Nanobody substitutions at a helical site on a Nocardia DUF3263 protein

An exposed valine sits at the centre of this site, on a helix of the DUF3263 domain-containing protein from Nocardia, with glutamates and an asparagine close by. The binder is a nanobody (VHH). All structures here are predictions, and the outcomes come from scoring their interfaces, not from measurement.

Target sequence: MDREDLTIIEFALLWQPYGGPPAEEILVNFGMTELRFRSRVVDILAARGTPTDRPLRRHARATLRSYFEIGRSAALARAAATRRP

Starting nanobody: QVQLQESGGGLVQPGGSLRLSCAASGFTFSDYRMSWVRQAPGEGREWVSSILGDGSDPWYADSVKGRFTIARDNVKNTLYLLMDSLKSDDTAVYYCAKGHGKVREPPSVYWGQGTQVTVSS

A model of the two together, with the target as the first chain:
Amino acid sequence: MDREDLTIIEFALLWQPYGGPPAEEILVNFGMTELRFRSRVVDILAARGTPTDRPLRRHARATLRSYFEIGRSAALARAAATRRP
Amino acid sequence: QVQLQESGGGLVQPGGSLRLSCAASGFTFSDYRMSWVRQAPGEGREWVSSILGDGSDPWYADSVKGRFTIARDNVKNTLYLLMDSLKSDDTAVYYCAKGHGKVREPPSVYWGQGTQVTVSS
Repeated sequence: MDREDLTIIEFALLWQPYGGPPAEEILVNFGMTELRFRSRVVDILAARGTPTDRPLRRHARATLRSYFEIGRSAALARAAATRRP
Repeated sequence: QVQLQESGGGLVQPGGSLRLSCAASGFTFSDYRMSWVRQAPGEGREWVSSILGDGSDPWYADSVKGRFTIARDNVKNTLYLLMDSLKSDDTAVYYCAKGHGKVREPPSVYWGQGTQVTVSS
């Protein structure tokens, strides 16, 4: 997991107890929309990872599952995003 | 209380340069990532650039990469945006924004009042 991905995952984890990061926080800290941030979290966590970062990925998948609707397949999240106007 | 004051905007011709400054007070400046966000007339806010609290890891929007440089002076508590090769599309109010800090704390984004940059021939 590179530094950028790590920062994104830690930010999502920080905000999970508050219902997730507000759009304004996402914009200021990452230059993203809320939808793009959720998609990015899903994509980062879909990867198997290395032995070094696998424990964090496992913890994040468990912690963020209900909030970000992180599925077992990144394709479901991307398919849902591409159907929106 | 957090205060952010932008300055250095103005009228400039295409291809010109400007340096924006943001004076910060009311918080431990070096603990927080800082960002520039701009808003053109009739448009939403567009993120421009961010920098970490210690001055590492500057990031840029694709639309400004290679032309703009973000920097900070943690002794003077000042954030900078060096803008080169300005285009008419860069015309906007530029805001300095305090991002999330090194210590995990309740969410609070603070904005300055903005400085106008106008690029016209």

Numbering runs sequentially along each chain, without an antibody scheme. The target residues discussed are numbered 31 or lower, and the binder residues 33 or higher. In the starting complex the central valine, target Val28, lies against binder Ala97, Val109 and Trp111, while Ser35 and Ser50 hydrogen-bond to its backbone. Framework Arg45 and Trp47 meet target Leu27 and Gly31, and CDR3 reaches a neighbouring helix carrying Phe11, Leu14 and Trp15. Each design is built from and compared with the current lead, initially the starting nanobody.

1. Arg33→Leu + Arg104→Leu. Arg33 in CDR1 hydrogen-bonds to the side chain and backbone of target Asn29, and Arg104 in CDR3 rests against Leu14. Predicted binding is improved, and this design becomes the current lead. Leu104 contacts both Phe11 and Leu14, whereas Leu33 only grazes Val28 and Asn29. Ser108 gains a hydrogen bond to Glu25, and Pro107 leaves Trp15. Leucine plausibly suits the nonpolar patch near position 104, but the two effects are not separated.

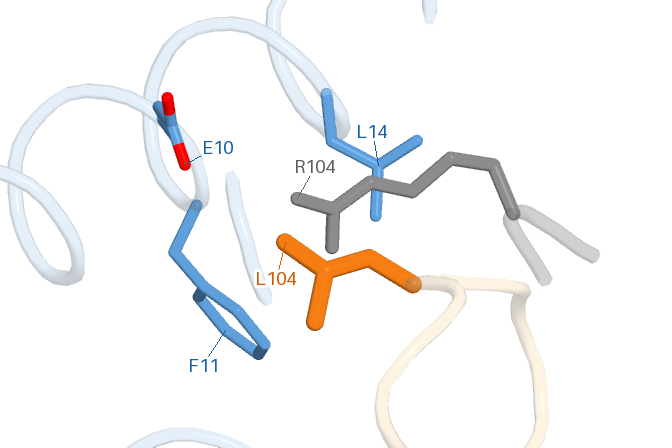
Arg104→Leu, with the old side chain in gray, the new one in orange, and target Glu10, Phe11 and Leu14 in blue. In every panel, a dashed line is a polar contact in that particular model; the text follows the consensus of the predictions, so the two can differ.

2. Pro107→Gly. This CDR3 proline makes only faint contact with target Glu25. The modelled interaction gets stronger, and the glycine is carried forward. Its backbone hydrogen-bonds to Glu25, although Ser108 loses its recently gained bond, Leu104 leaves Leu14 and Val109 leaves Glu24. Glycine has the flexibility and the backbone NH that proline lacks, which probably help the loop engage the carboxylate.

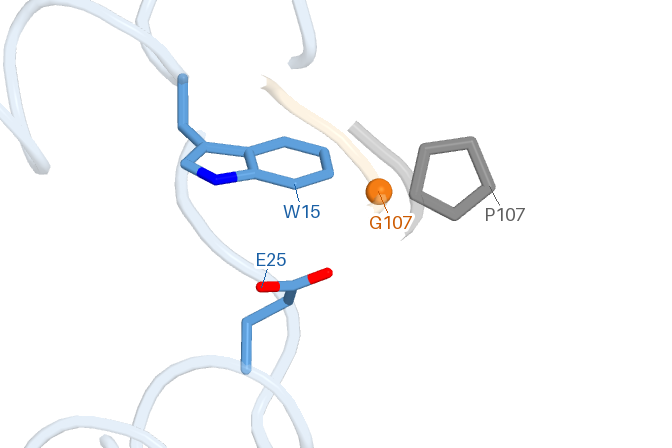
Pro107→Gly beside target Trp15 and Glu25.

3. Leu33→Glu. The leucine sits lightly against target Val28 and Asn29. The design is strongly disfavored by the calculation and is set aside. No reliable binding geometry emerges, so new contacts cannot be assigned. A carboxylate may be unwelcome near the backbone carbonyls of an already acidic surface.

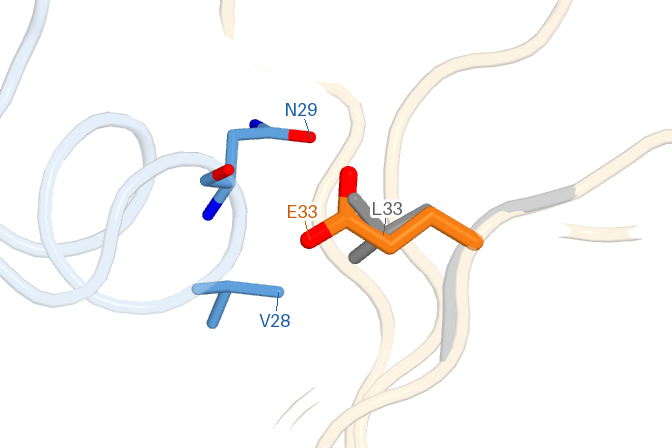
Leu33→Glu laid onto the earlier design's pose, near target Val28 and Asn29.

4. Asp57→Glu + Leu104→Asn. Asp57 in CDR2 just reaches target Arg3, while Leu104 lies against Glu10 and Phe11. Predicted binding is weaker, so the current lead stands. Glu57 makes fuller contact with Arg3, but Asn104 merely brushes Leu14, and contacts around Asn29 and Phe30 rearrange. Losing nonpolar surface at 104 could outweigh the gains, though either substitution may contribute.

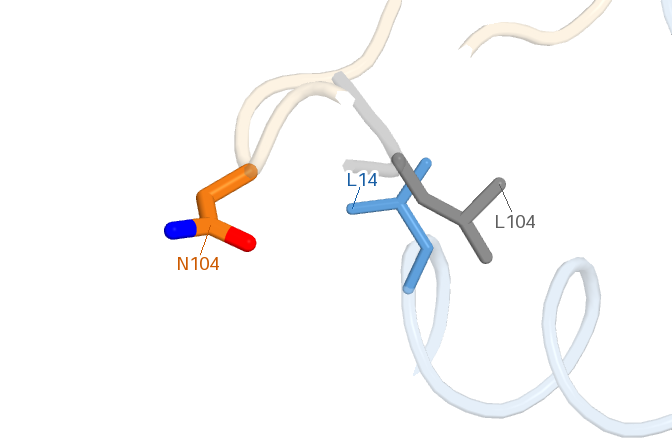
Leu104→Asn near target Leu14, with the old binder laid onto the new pose.

5. Leu33→Ile + Pro106→Gly. Leu33 skims target Val28 and Asn29, and Pro106 in CDR3 nestles against Leu14, Trp15 and Tyr18. The pair is far inferior by the score and is dropped. The nanobody can no longer be placed with confidence. Removing the proline ring probably costs both hydrophobic contact and loop rigidity, but a penalty from the β-branched isoleucine cannot be excluded.

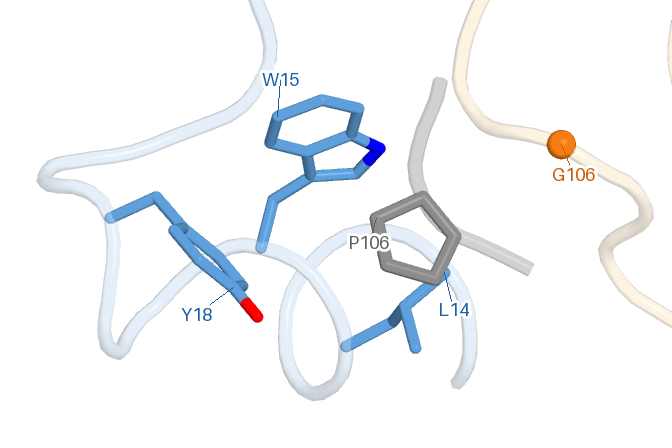
Pro106→Gly laid onto the earlier design's pose, with target Leu14, Trp15 and Tyr18.

6. His100→Phe. This CDR3 histidine contacts target Asn29 and hydrogen-bonds to it through its own backbone. Predicted binding is reduced, and the current lead is retained. Phe100 keeps the backbone bond and reaches Thr7, Glu10, Phe11 and Leu14, but the pose shifts. Although Leu33, Arg45 and Trp47 gain contacts, Leu104 loses Glu10 and Phe11, and Pro106 loses Leu14. The larger ring seems to win its place at the expense of its CDR3 neighbours.

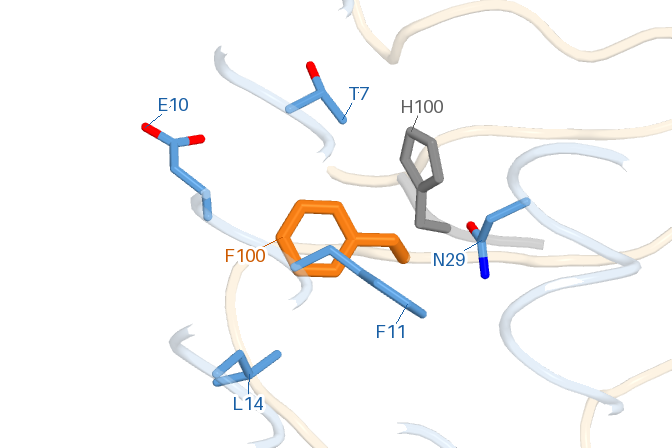
His100→Phe among target Thr7, Glu10, Phe11, Leu14 and Asn29.

7. Ser50→Asp + Ser108→Asp. Ser50 in CDR2 is now in marginal contact with target Val28, and the backbone of Ser108 in CDR3 bonds to Glu25. The modelled interaction gets much weaker, and neither substitution is kept. The complex is too uncertain to interpret. Charge repulsion near Glu25 and burial of a carboxylate near Val28 are both plausible causes.

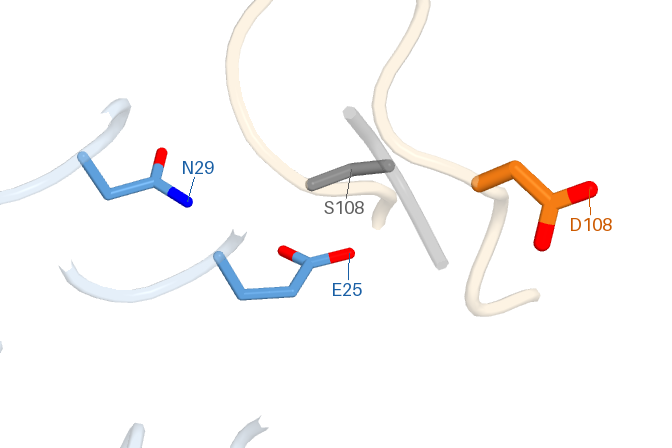
Ser108→Asp laid onto the earlier design's pose, beside target Glu25 and Asn29.

8. Ser35→Glu + Asp57→Glu. Ser35 in CDR1 hydrogen-bonds to the backbone of target Val28, while Asp57 scarcely meets Arg3. Predicted binding is greatly reduced, leaving the current lead in place. No dependable pose is found. Glu57 was compatible with a defined complex in design 4, so suspicion falls on Glu35, which replaces a small hydrogen-bond donor with a long anion, though it is not tested alone.

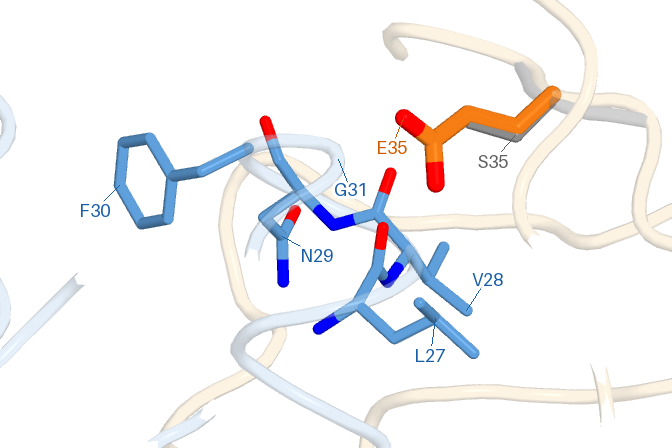
Ser35→Glu laid onto the earlier design's pose, with target Leu27, Val28, Asn29, Phe30 and Gly31.

9. Leu33→His + His100→Gln. Both old residues border target Asn29, the leucine loosely and the histidine through packing and a backbone hydrogen bond. The design is far inferior by the score and is discarded. Yet His33 contacts Asn29, Gln100 contacts Phe11 and Asn29 with the backbone bond intact, and Leu104 simply trades Phe11 for Leu14. These contacts do not explain so large a loss.

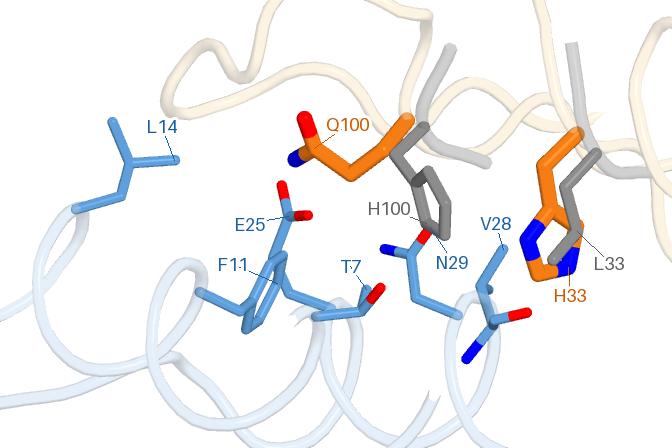
Leu33→His + His100→Gln with target Thr7, Phe11, Leu14, Glu25, Val28 and Asn29.

10. Asp57→Arg + His100→Ile. Asp57 lies at the fringe of target Arg3, and His100 rests on Asn29. The calculation favors this design, which becomes the current lead. Arg57 forms a salt bridge with Glu4, while Ile100 contacts Phe11 and Asn29 and retains the backbone bond. Val109 and Trp111 gain contact with Glu24, although Leu104 loses Phe11. Charge complementarity and a compact hydrophobic side chain may both help, in unknown shares.

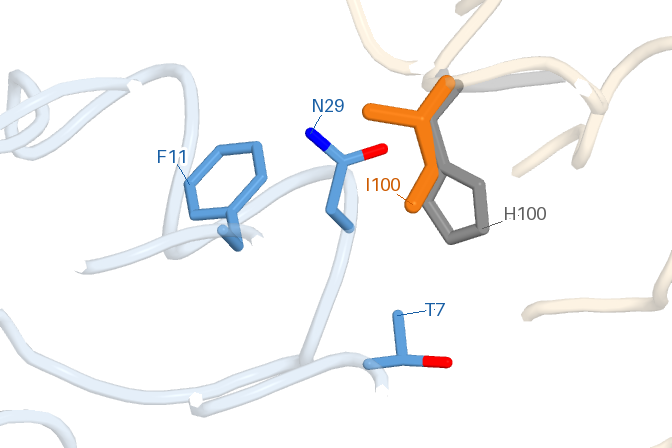
His100→Ile beside target Thr7, Phe11 and Asn29.

11. Ser108→Pro. The serine's backbone hydrogen-bonds to target Glu25. Predicted binding is weaker, and the serine stays. Pro108 hardly reaches Glu25, and the neighbouring bond from Gly107 disappears too. The likely reason mirrors design 2: proline has no amide hydrogen to donate, and it constrains the loop.

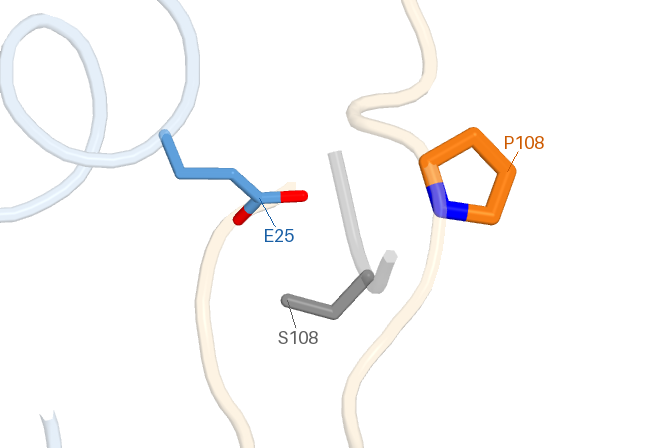
Ser108→Pro near target Glu25, with the old binder laid onto the new pose.

12. Lys98→Tyr + Pro106→Arg. In CDR3, Lys98 grazes target Val28 and Pro106 covers Leu14, Trp15 and Tyr18. The pair is heavily disfavored by the calculation and is not adopted. With no trustworthy pose, the cause is conjecture. Arginine may fit the nonpolar patch poorly, or tyrosine may crowd the base of the loop.

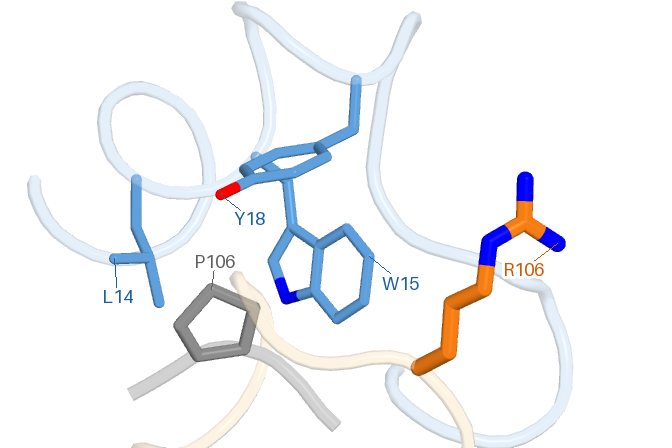
Pro106→Arg laid onto the earlier design's pose, facing target Leu14, Trp15 and Tyr18.

13. Ser50→Ile + Pro106→Tyr. Ser50 lightly touches target Val28, and Pro106 occupies the patch around Trp15. Predicted binding is much weaker, so the current lead holds. The binding mode is again unresolved. Tyrosine might seem suited to aromatic neighbours, but it probably cannot reproduce proline's compact shape and backbone restraint. Added bulk at 50 is another possible cause.

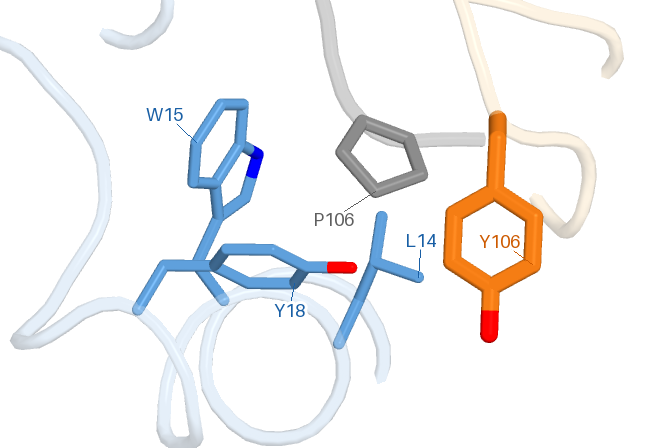
Pro106→Tyr laid onto the earlier design's pose, with target Leu14, Trp15 and Tyr18.

14. Glu105→Thr + Val109→Ser. Within CDR3, Glu105 brushes target Leu14, while Val109 fits against Glu24, Glu25 and Val28. The modelled interaction gets far weaker, and both substitutions are dropped. Thr105 is as peripheral as the glutamate was. Ser109 still contacts Val28 and makes a backbone bond to Glu25, but the bonds from Gly107 and Ser108 are lost. Valine's bulk may be what holds this stretch in register, although the pair does not isolate it.

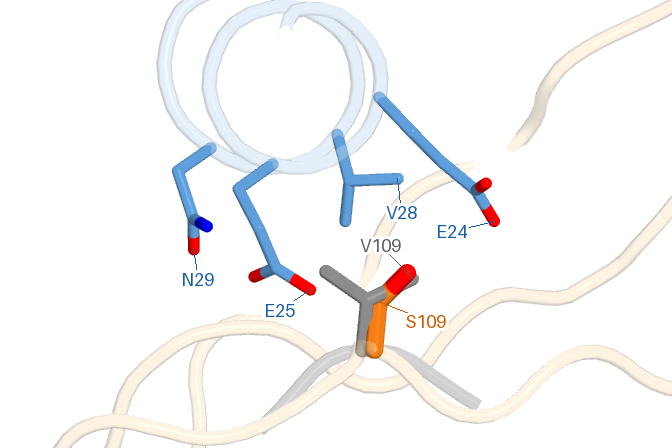
Val109→Ser among target Glu24, Glu25, Val28 and Asn29.

15. Leu104→Val + Ser108→Thr. Leu104 leans on target Glu10, and the Ser108 backbone bonds to Glu25. Predicted binding is sharply reduced, and the current lead remains. Val104 contacts Phe11 instead, Thr108 makes only glancing contact with Glu25, and Gly107 also loses its bond there. Both substitutions look conservative, but each adds β-branching, which may distort the backbone presented to Glu25.

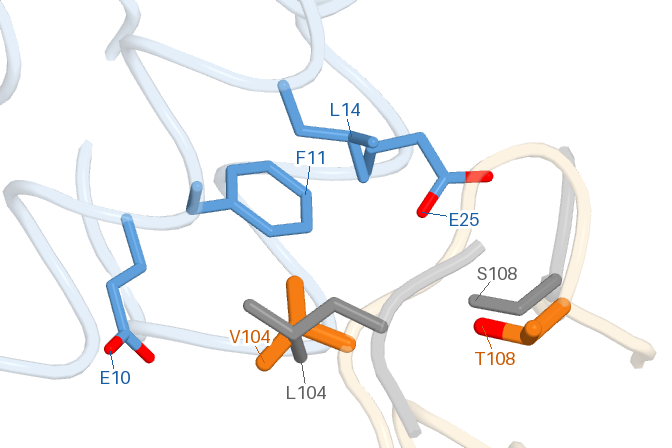
Leu104→Val + Ser108→Thr with target Glu10, Phe11, Leu14 and Glu25.

16. Leu33→Arg. This restores the starting residue where leucine only skims target Val28 and Asn29. The design is superior by the score and becomes the current lead. Arg33 forms a salt bridge with Glu4, lies along Asn29 and hydrogen-bonds to its backbone. A long cationic donor appears to suit this spot, consistent with the large penalty for glutamate in design 3.

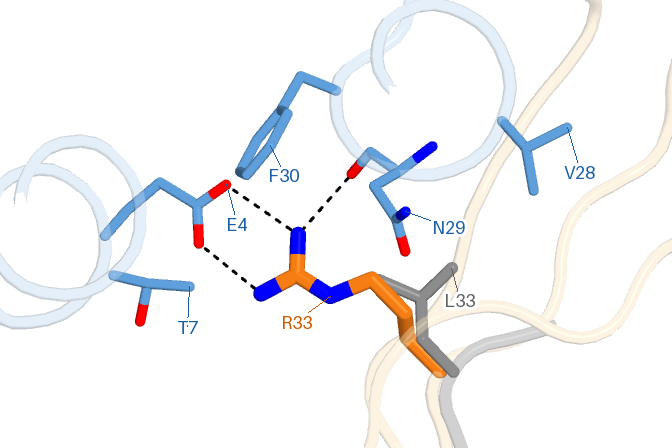
Leu33→Arg among target Glu4, Thr7, Val28, Asn29 and Phe30.

17. Gly99→Ser. This CDR3 glycine is in light contact with target Val28 and Asn29. Predicted binding is far weaker, and the glycine is kept. Ser99 hydrogen-bonds to the Val28 backbone and presses against Asn29, while Arg33 loses its packing there. Even a small side chain may crowd this junction or disfavor a backbone conformation open to glycine, at a cost the new bond does not repay.

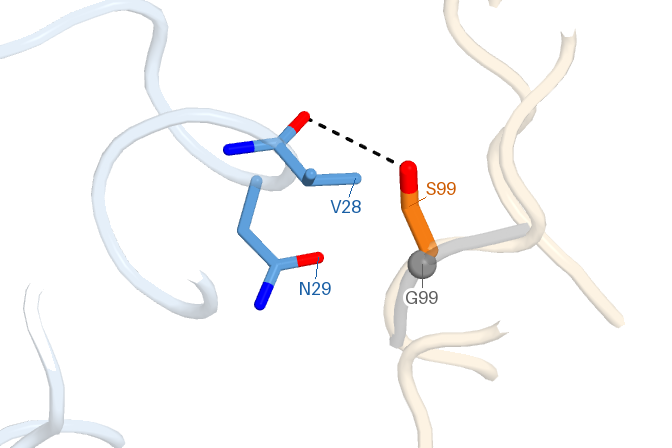
Gly99→Ser beside target Val28 and Asn29.

The best overall is design 16, which is far superior to the start by the score and has a confidently predicted interface. Its net substitutions are Asp57→Arg + His100→Ile + Arg104→Leu + Pro107→Gly.

Final nanobody: QVQLQESGGGLVQPGGSLRLSCAASGFTFSDYRMSWVRQAPGEGREWVSSILGDGSRPWYADSVKGRFTIARDNVKNTLYLLMDSLKSDDTAVYYCAKGIGKVLEPGSVYWGQGTQVTVSS

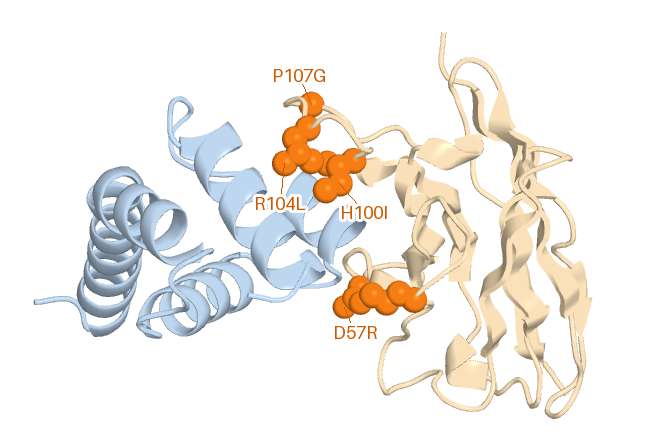
The whole final complex, with the target pale blue, the binder pale orange and the side chains that differ from the start as orange spheres.

The predictions favor a binder that surrounds target Val28 with nonpolar Ala97, Val109 and Trp111 and hydrogen-bonds to its backbone through Ser35. They favor arginines at 33 and 57 facing target Glu4, and a CDR3 backbone free to bond with Glu25 through Gly107 and Ser108. Along the helix bearing Phe11 and Trp15, they favor moderately sized hydrophobic residues: Ile100, Leu104 and Pro106. The preferences for Arg33, Gly99, Gly107 and Ser108 have support from single substitutions, while the others rest on paired changes or on contacts alone.

The calculations disfavor glutamate at 33, serine at 99, phenylalanine at 100 and proline at 108. Paired changes also argue against acids at 35, 50 or 108, replacing Pro106, shrinking Val109, and β-branching at 104 or 108. Throughout, a new contact is worth little to predicted binding if the surrounding loops must give up their fit to make it.